# Minibinder design against UPF0122 protein CJ205_06865

The target was UPF0122 protein CJ205_06865 from Dolosicoccus paucivorans.

Target sequence: MKDSEVASVSLEKMVRLNQLYSFYASLLTDRQREIFRMYYAEDFSLGEIAETIGISRQGVRDSLKRSEEALEHYETHLQLSKRRSRRQMILSDMEDLITDDSPLYPLIKQLHQMDVE

Starting binder: GVKEEVEELVRKLRKLLKKYKDEEKKRQLYKFLEKAKGKPSEEIIHTLRVQIQAIKQGGLNAPVANIFLRAFARILA

In silico complex, binder last:
Amino acid sequence: MKDSEVASVSLEKMVRLNQLYSFYASLLTDRQREIFRMYYAEDFSLGEIAETIGISRQGVRDSLKRSEEALEHYETHLQLSKRRSRRQMILSDMEDLITDDSPLYPLIKQLHQMDVE
Amino acid sequence: GVKEEVEELVRKLRKLLKKYKDEEKKRQLYKFLEKAKGKPSEEIIHTLRVQIQAIKQGGLNAPVANIFLRAFARILA
């Protein structure tokens, strides 16, 4: 698992790819989603996925690489994750400027909830 | 020091987790945060910082929460 760019995935990269996946999963093929979930969400090794899916370890690695590239490509053009991140930071800053009894507080909470749903 | 930083990061993260809807995963995360205060380390600090940043940038969904639950379990086992 240490001979490819997928073999040594940092905590930050795992989190980022799962965040992008939450936005763009429907744009991946069924096979890509299955392999992605096994590796990034369920912590299966490349060998375990290959055995389960019935393809080579290289085929699993290629599928993961294509999925990662697709997710980043979609984010480059659509920026849904970046825009949500910016909104959440702005809302957090606004929340720090007010008290809980401000008439703005319930509106800020509504905006937070829109990004969670 | 390390202990004080862990305590500050735990306080911040507990506040951010209040908005998380999955009560069972939230309870598990809170349990690990208490363990982290008793076992401070640079690796715990890094994990806490990444989680805080992830929540601020896009919130916490089930796959991302599971990533952190597994990371904490590995470090604090």

Binding was never measured; all structures and outcomes described here were computed predictions.

Step 1. The predicted effect of Q57I on binding was strongly detrimental. Q57, in binder helix 3, had rested against target S85 and made backbone hydrogen bonds with it. With isoleucine, the binder could not be placed reliably. A nonpolar side chain branching close to the backbone may have fitted poorly at this polar contact. The starting design remained the incumbent.

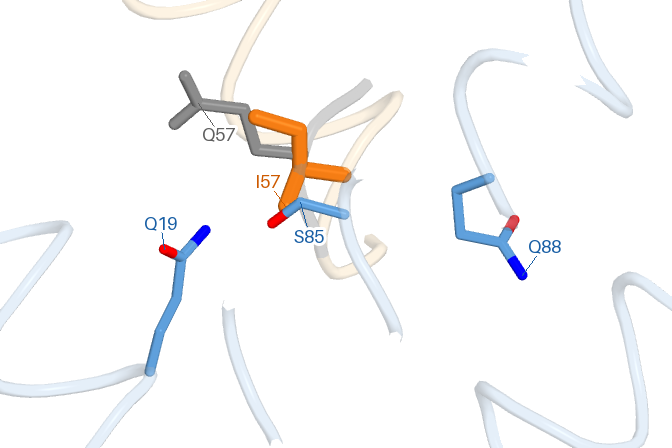
Q57I with target Q19, S85 and Q88, showing the old side chain in gray, the new one in orange and target residues in blue. The close-ups each come from a single predicted structure, whose polar contacts are dashed; the text follows the consensus of the predictions, so the two can differ.

Step 2. The R74N replacement compromised predicted affinity and was dropped. Neither arginine nor asparagine at this helix 4 position made a lasting contact with the target, so the contacts did not explain the loss.

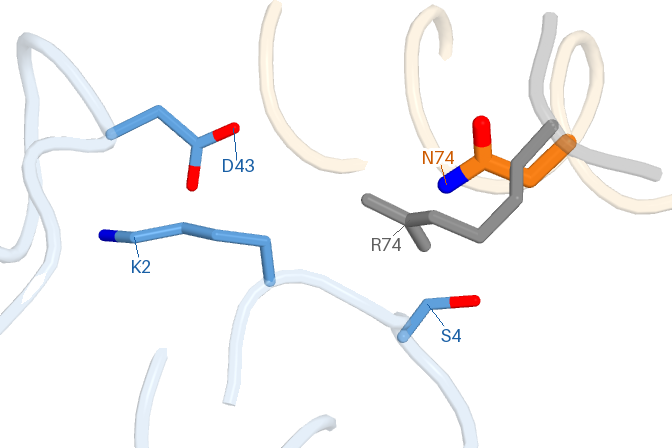
R74N with target K2, S4 and D43.

Step 3. With K19R+K35E+K56R, the binder was predicted to bind more tightly. In helix 1, K19 had only grazed target H112, whereas R19 lay against it and formed a salt bridge with target E95. In helix 3, R56 exchanged lysine's faint contacts for a hydrogen bond to target S92. Position 35 in helix 2 stayed off the interface, and binder I67 lost contact with target N18. Arginine's reach and extra hydrogen bond donors may have helped, but no single replacement could be credited. This variant became the incumbent.

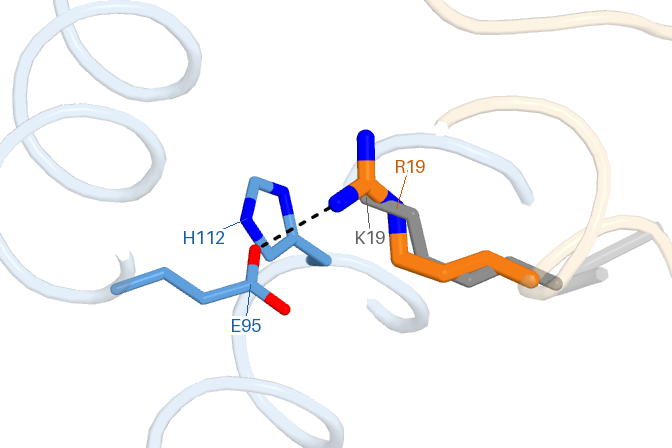
K19R with target E95 and H112.

Step 4. G58Q+G59E+F68V left the modelled binder holding the target far less tightly. In the binder's loop, G58 had made a backbone hydrogen bond to target R84, and G59 had brushed target Q19 and V116. F68 in helix 4 had covered target L11 and V15. The variant had no dependable placement and was discarded. Crowding at the loop or a smaller hydrophobic contact could each have been responsible.

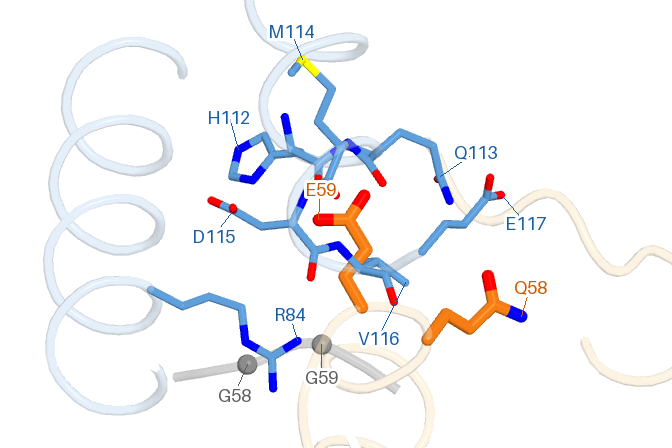
G58Q+G59E laid onto the incumbent's pose, with target residues including R84, H112 and V116.

Step 5. Relative to the incumbent, T47Q sharply reduced predicted binding. T47 in helix 3 had sat against target L11, and with glutamine no convincing complex emerged. The longer, polar side chain probably suited this hydrophobic contact poorly. Threonine stayed.

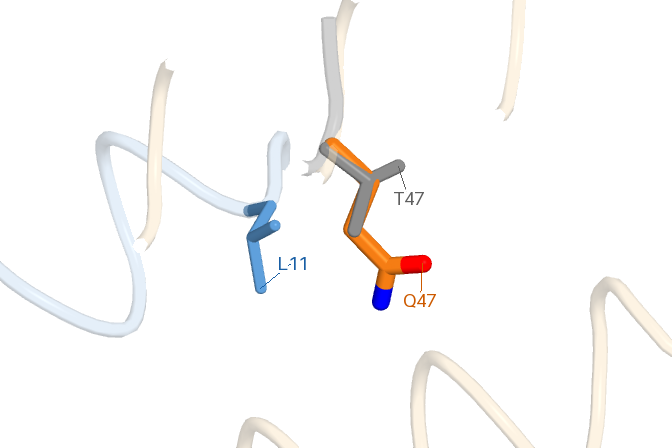
T47Q with target L11.

Step 6. The computed effect of R19K+G58D+A71S on binding was detrimental. D58 kept the loop's backbone bond to target R84, added a salt bridge to it, and formed hydrogen bonds with target Q19 and S85. Binder I67 also regained target N18. However, position 19 lost target E95 and H112, and binder A54 lost its backbone bond to target Q19. S71 in helix 4, like alanine, only skimmed target L11. The new polar contacts apparently did not offset the combined costs, and the set was dropped.

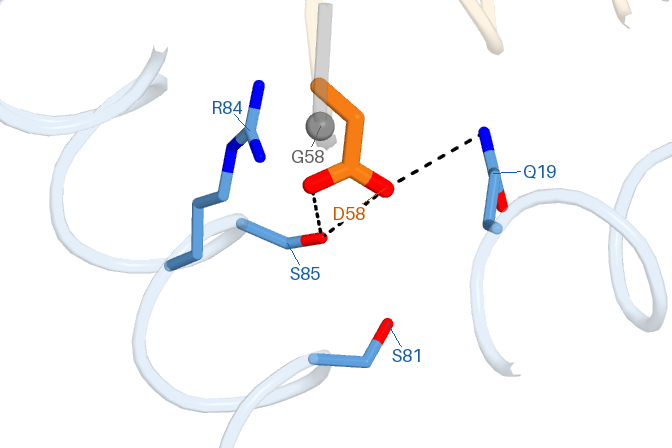
G58D with target Q19, S81, R84 and S85.

Step 7. The A54K replacement severely compromised predicted affinity. A54 in helix 3 had come close enough to target Q19 for a backbone hydrogen bond. The lysine variant found no clear binding position, suggesting that a long, charged side chain could not be accommodated there. Alanine was retained.

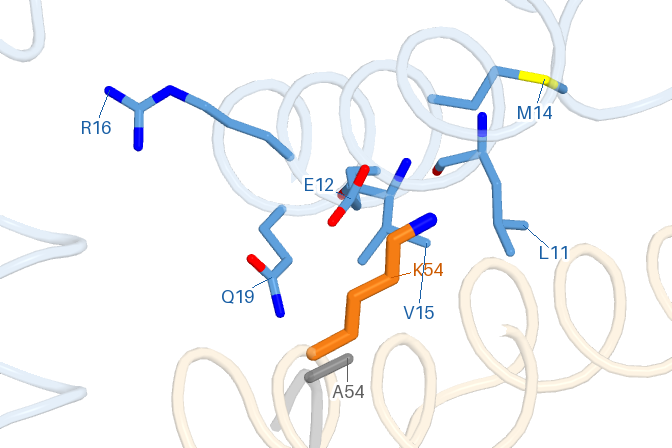
A54K laid onto the incumbent's pose, with target residues including V15, R16 and Q19.

Step 8. With P63N, the binder was expected to bind more tightly. P63, early in helix 4, had made only glancing contact with target N18. Asparagine settled against that residue and hydrogen bonded to it, and binder I67 regained its contact there too. An amide offers the donor and acceptor that proline's side chain lacks, which plausibly explained the gain. N63 was carried forward.

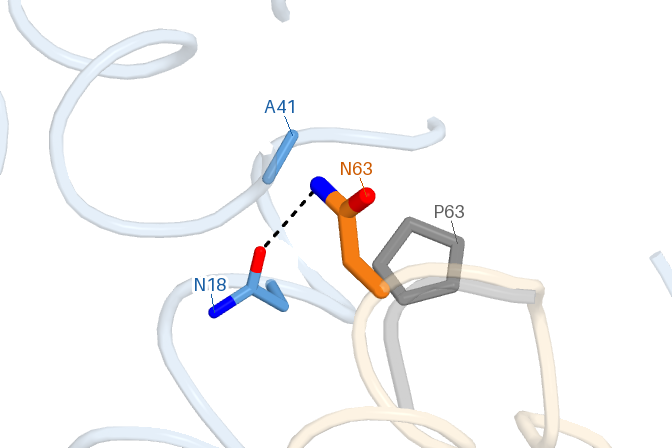
P63N with target N18 and A41.

Step 9. Q28R+A71H left the modelled binder holding the target more tightly. Position 28 in helix 2 had no persistent target contact before or after. In helix 4, H71 leaned on target L11, which alanine had scarcely reached. Better coverage of this leucine by the ring was a likely explanation, although neither replacement was tested alone. Both entered the incumbent.

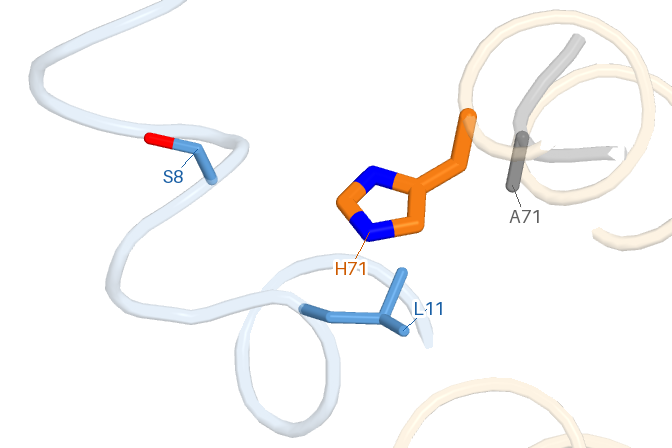
A71H with target S8 and L11.

Step 10. Compared with the incumbent, T47Y greatly reduced predicted binding and was rejected. Threonine had contacted target L11, while the tyrosine variant could not be positioned with confidence. Since glutamine had fared similarly, the site probably had room only for a compact side chain.

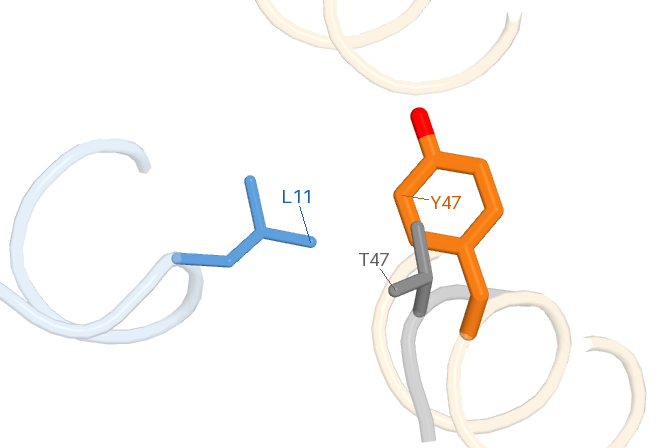
T47Y with target L11.

Step 11. The predicted effect of R19K on binding was neutral. Lysine gave up the salt bridge to target E95 and sat near the like charge of target K109. The bridge therefore seemed dispensable, which cast doubt on position 19 as the main cause of the outcomes in steps 3 and 6. The incumbent kept R19.

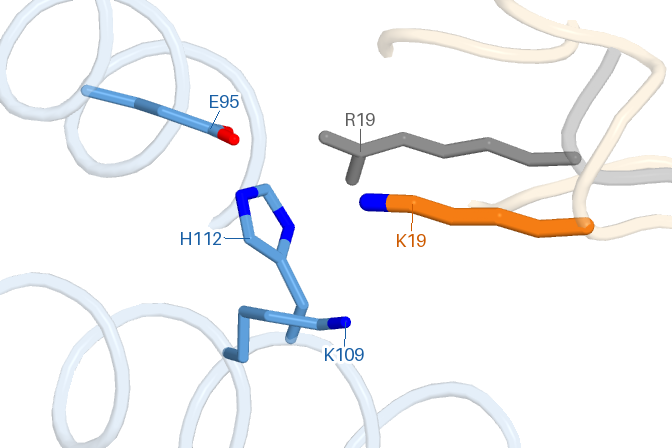
R19K with target E95, K109 and H112.

Step 12. The Q51L replacement boosted predicted affinity and was adopted. Neither side chain at this helix 3 position consistently touched the target, so the contacts offered no explanation. Leucine might have steadied the helix that presented binder T47, V50 and A54.

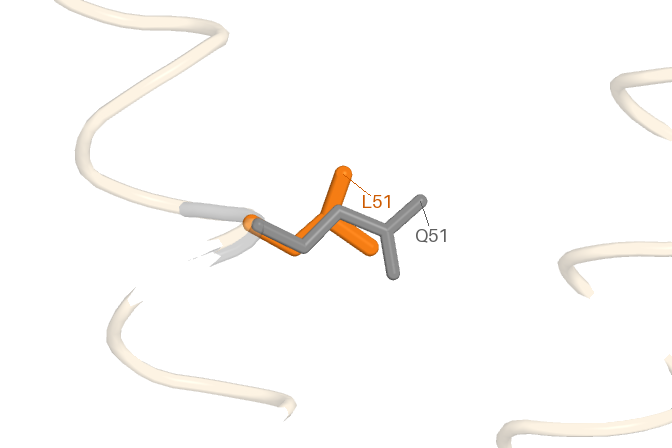
Q51L, with no target residue close enough to draw.

Step 13. With G38K+L48I+R49K, the binder was predicted to bind about as tightly as before. Position 38 in helix 2 and positions 48 and 49 in helix 3 made no sustained target contact in either design, consistent with that result. The incumbent was unchanged.

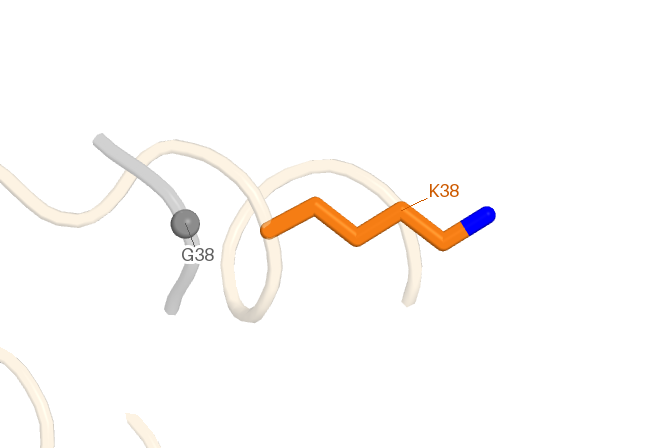
G38K, with no target residue near enough to show.

Step 14. G58S+F68Y left the modelled binder holding the target much less tightly. S58 traded the backbone bond to target R84 for contact with target Q19 and a hydrogen bond to target S85, while Y68 still covered target L11 and V15. Binder Q57 gained a backbone bond to target S85, but binder T47, G59 and V64 lost their links to target L11, Q19 and N18, respectively. These scattered losses suggested a shifted fit, caused by the loop side chain, the tyrosine hydroxyl or both. Neither replacement was kept.

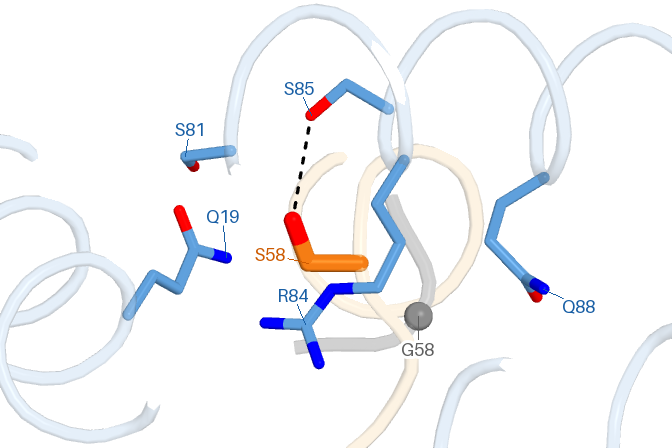
G58S with target Q19, S81, R84, S85 and Q88.

Step 15. Relative to the incumbent, E8R+L13A+Y30R did essentially nothing to predicted binding. These positions in helices 1 and 2 did not engage the target before or after. Binder R70 no longer lay near the like charge of target K2, but no net benefit followed, and the incumbent stood.

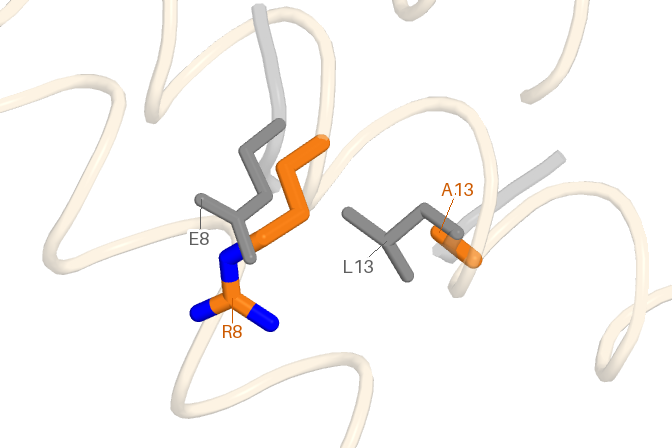
E8R+L13A, with no target residue within drawing range.

Step 16. The computed effect of F32L+I55L on binding was neutral. Position 32 in helix 2 and position 55 in helix 3 stayed hydrophobic and lacked regular target contacts. Binder R70 again parted from target K2 without an overall gain, and the pair was not adopted.

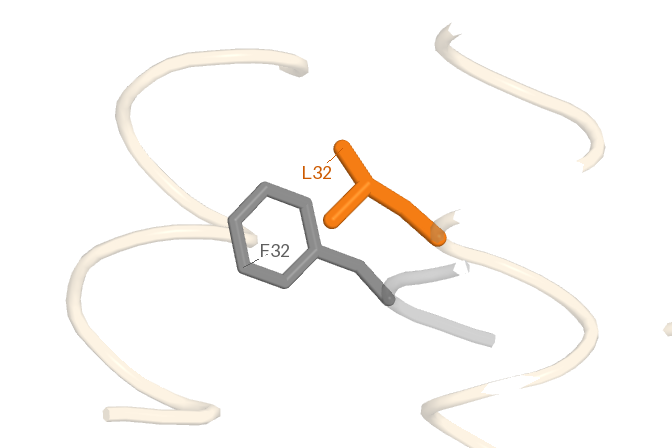
F32L, with no target residue close enough to appear.

The best design was the incumbent from step 12, carrying K19R+Q28R+K35E+Q51L+K56R+P63N+A71H. It was predicted to bind far better than the start, and its interface was modelled with confidence.

Final binder: GVKEEVEELVRKLRKLLKRYKDEEKKRRLYKFLEEAKGKPSEEIIHTLRVLIQAIRQGGLNANVANIFLRHFARILA

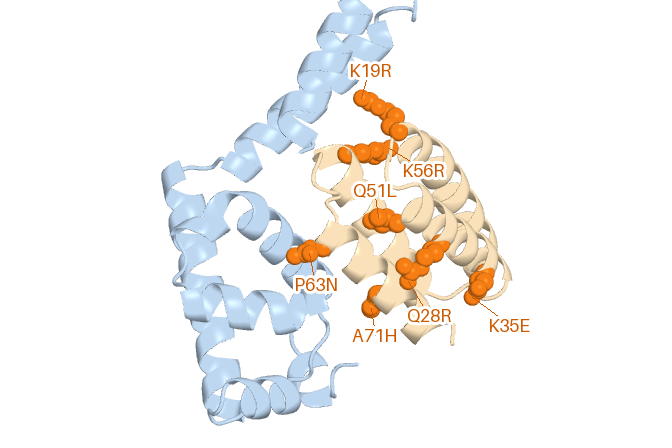
The final complex, with the target in pale blue, the binder in pale orange and side chains that differ from the start as orange spheres.

The predictions favored a binder whose helices 3 and 4 covered the hydrophobic patch of target L11, M14 and V15. That role fell to a compact T47, aliphatic V50, V64 and I67, and the rings of F68 and H71. Polar contacts surrounded the patch: binder H46 met target E12, binder Q57 met target S85, and binder R70 reached target D43 and the backbone of target Y40. The clearest single gains came from an amide at binder position 63, facing target N18, and from leucine at 51, which had no steady target contact. Either arginine or lysine served at 19.

The favored binder also kept alanine at 54 and glycines at 58 and 59, where the loop backbone bonded to target R84 and Q19. The predictions argued against larger side chains at binder position 47, lysine at 54, isoleucine at 57 and asparagine at 74. Every variant that replaced a loop glycine or F68 also fared worse, even when it added polar contacts, though those replacements were only tried in combination.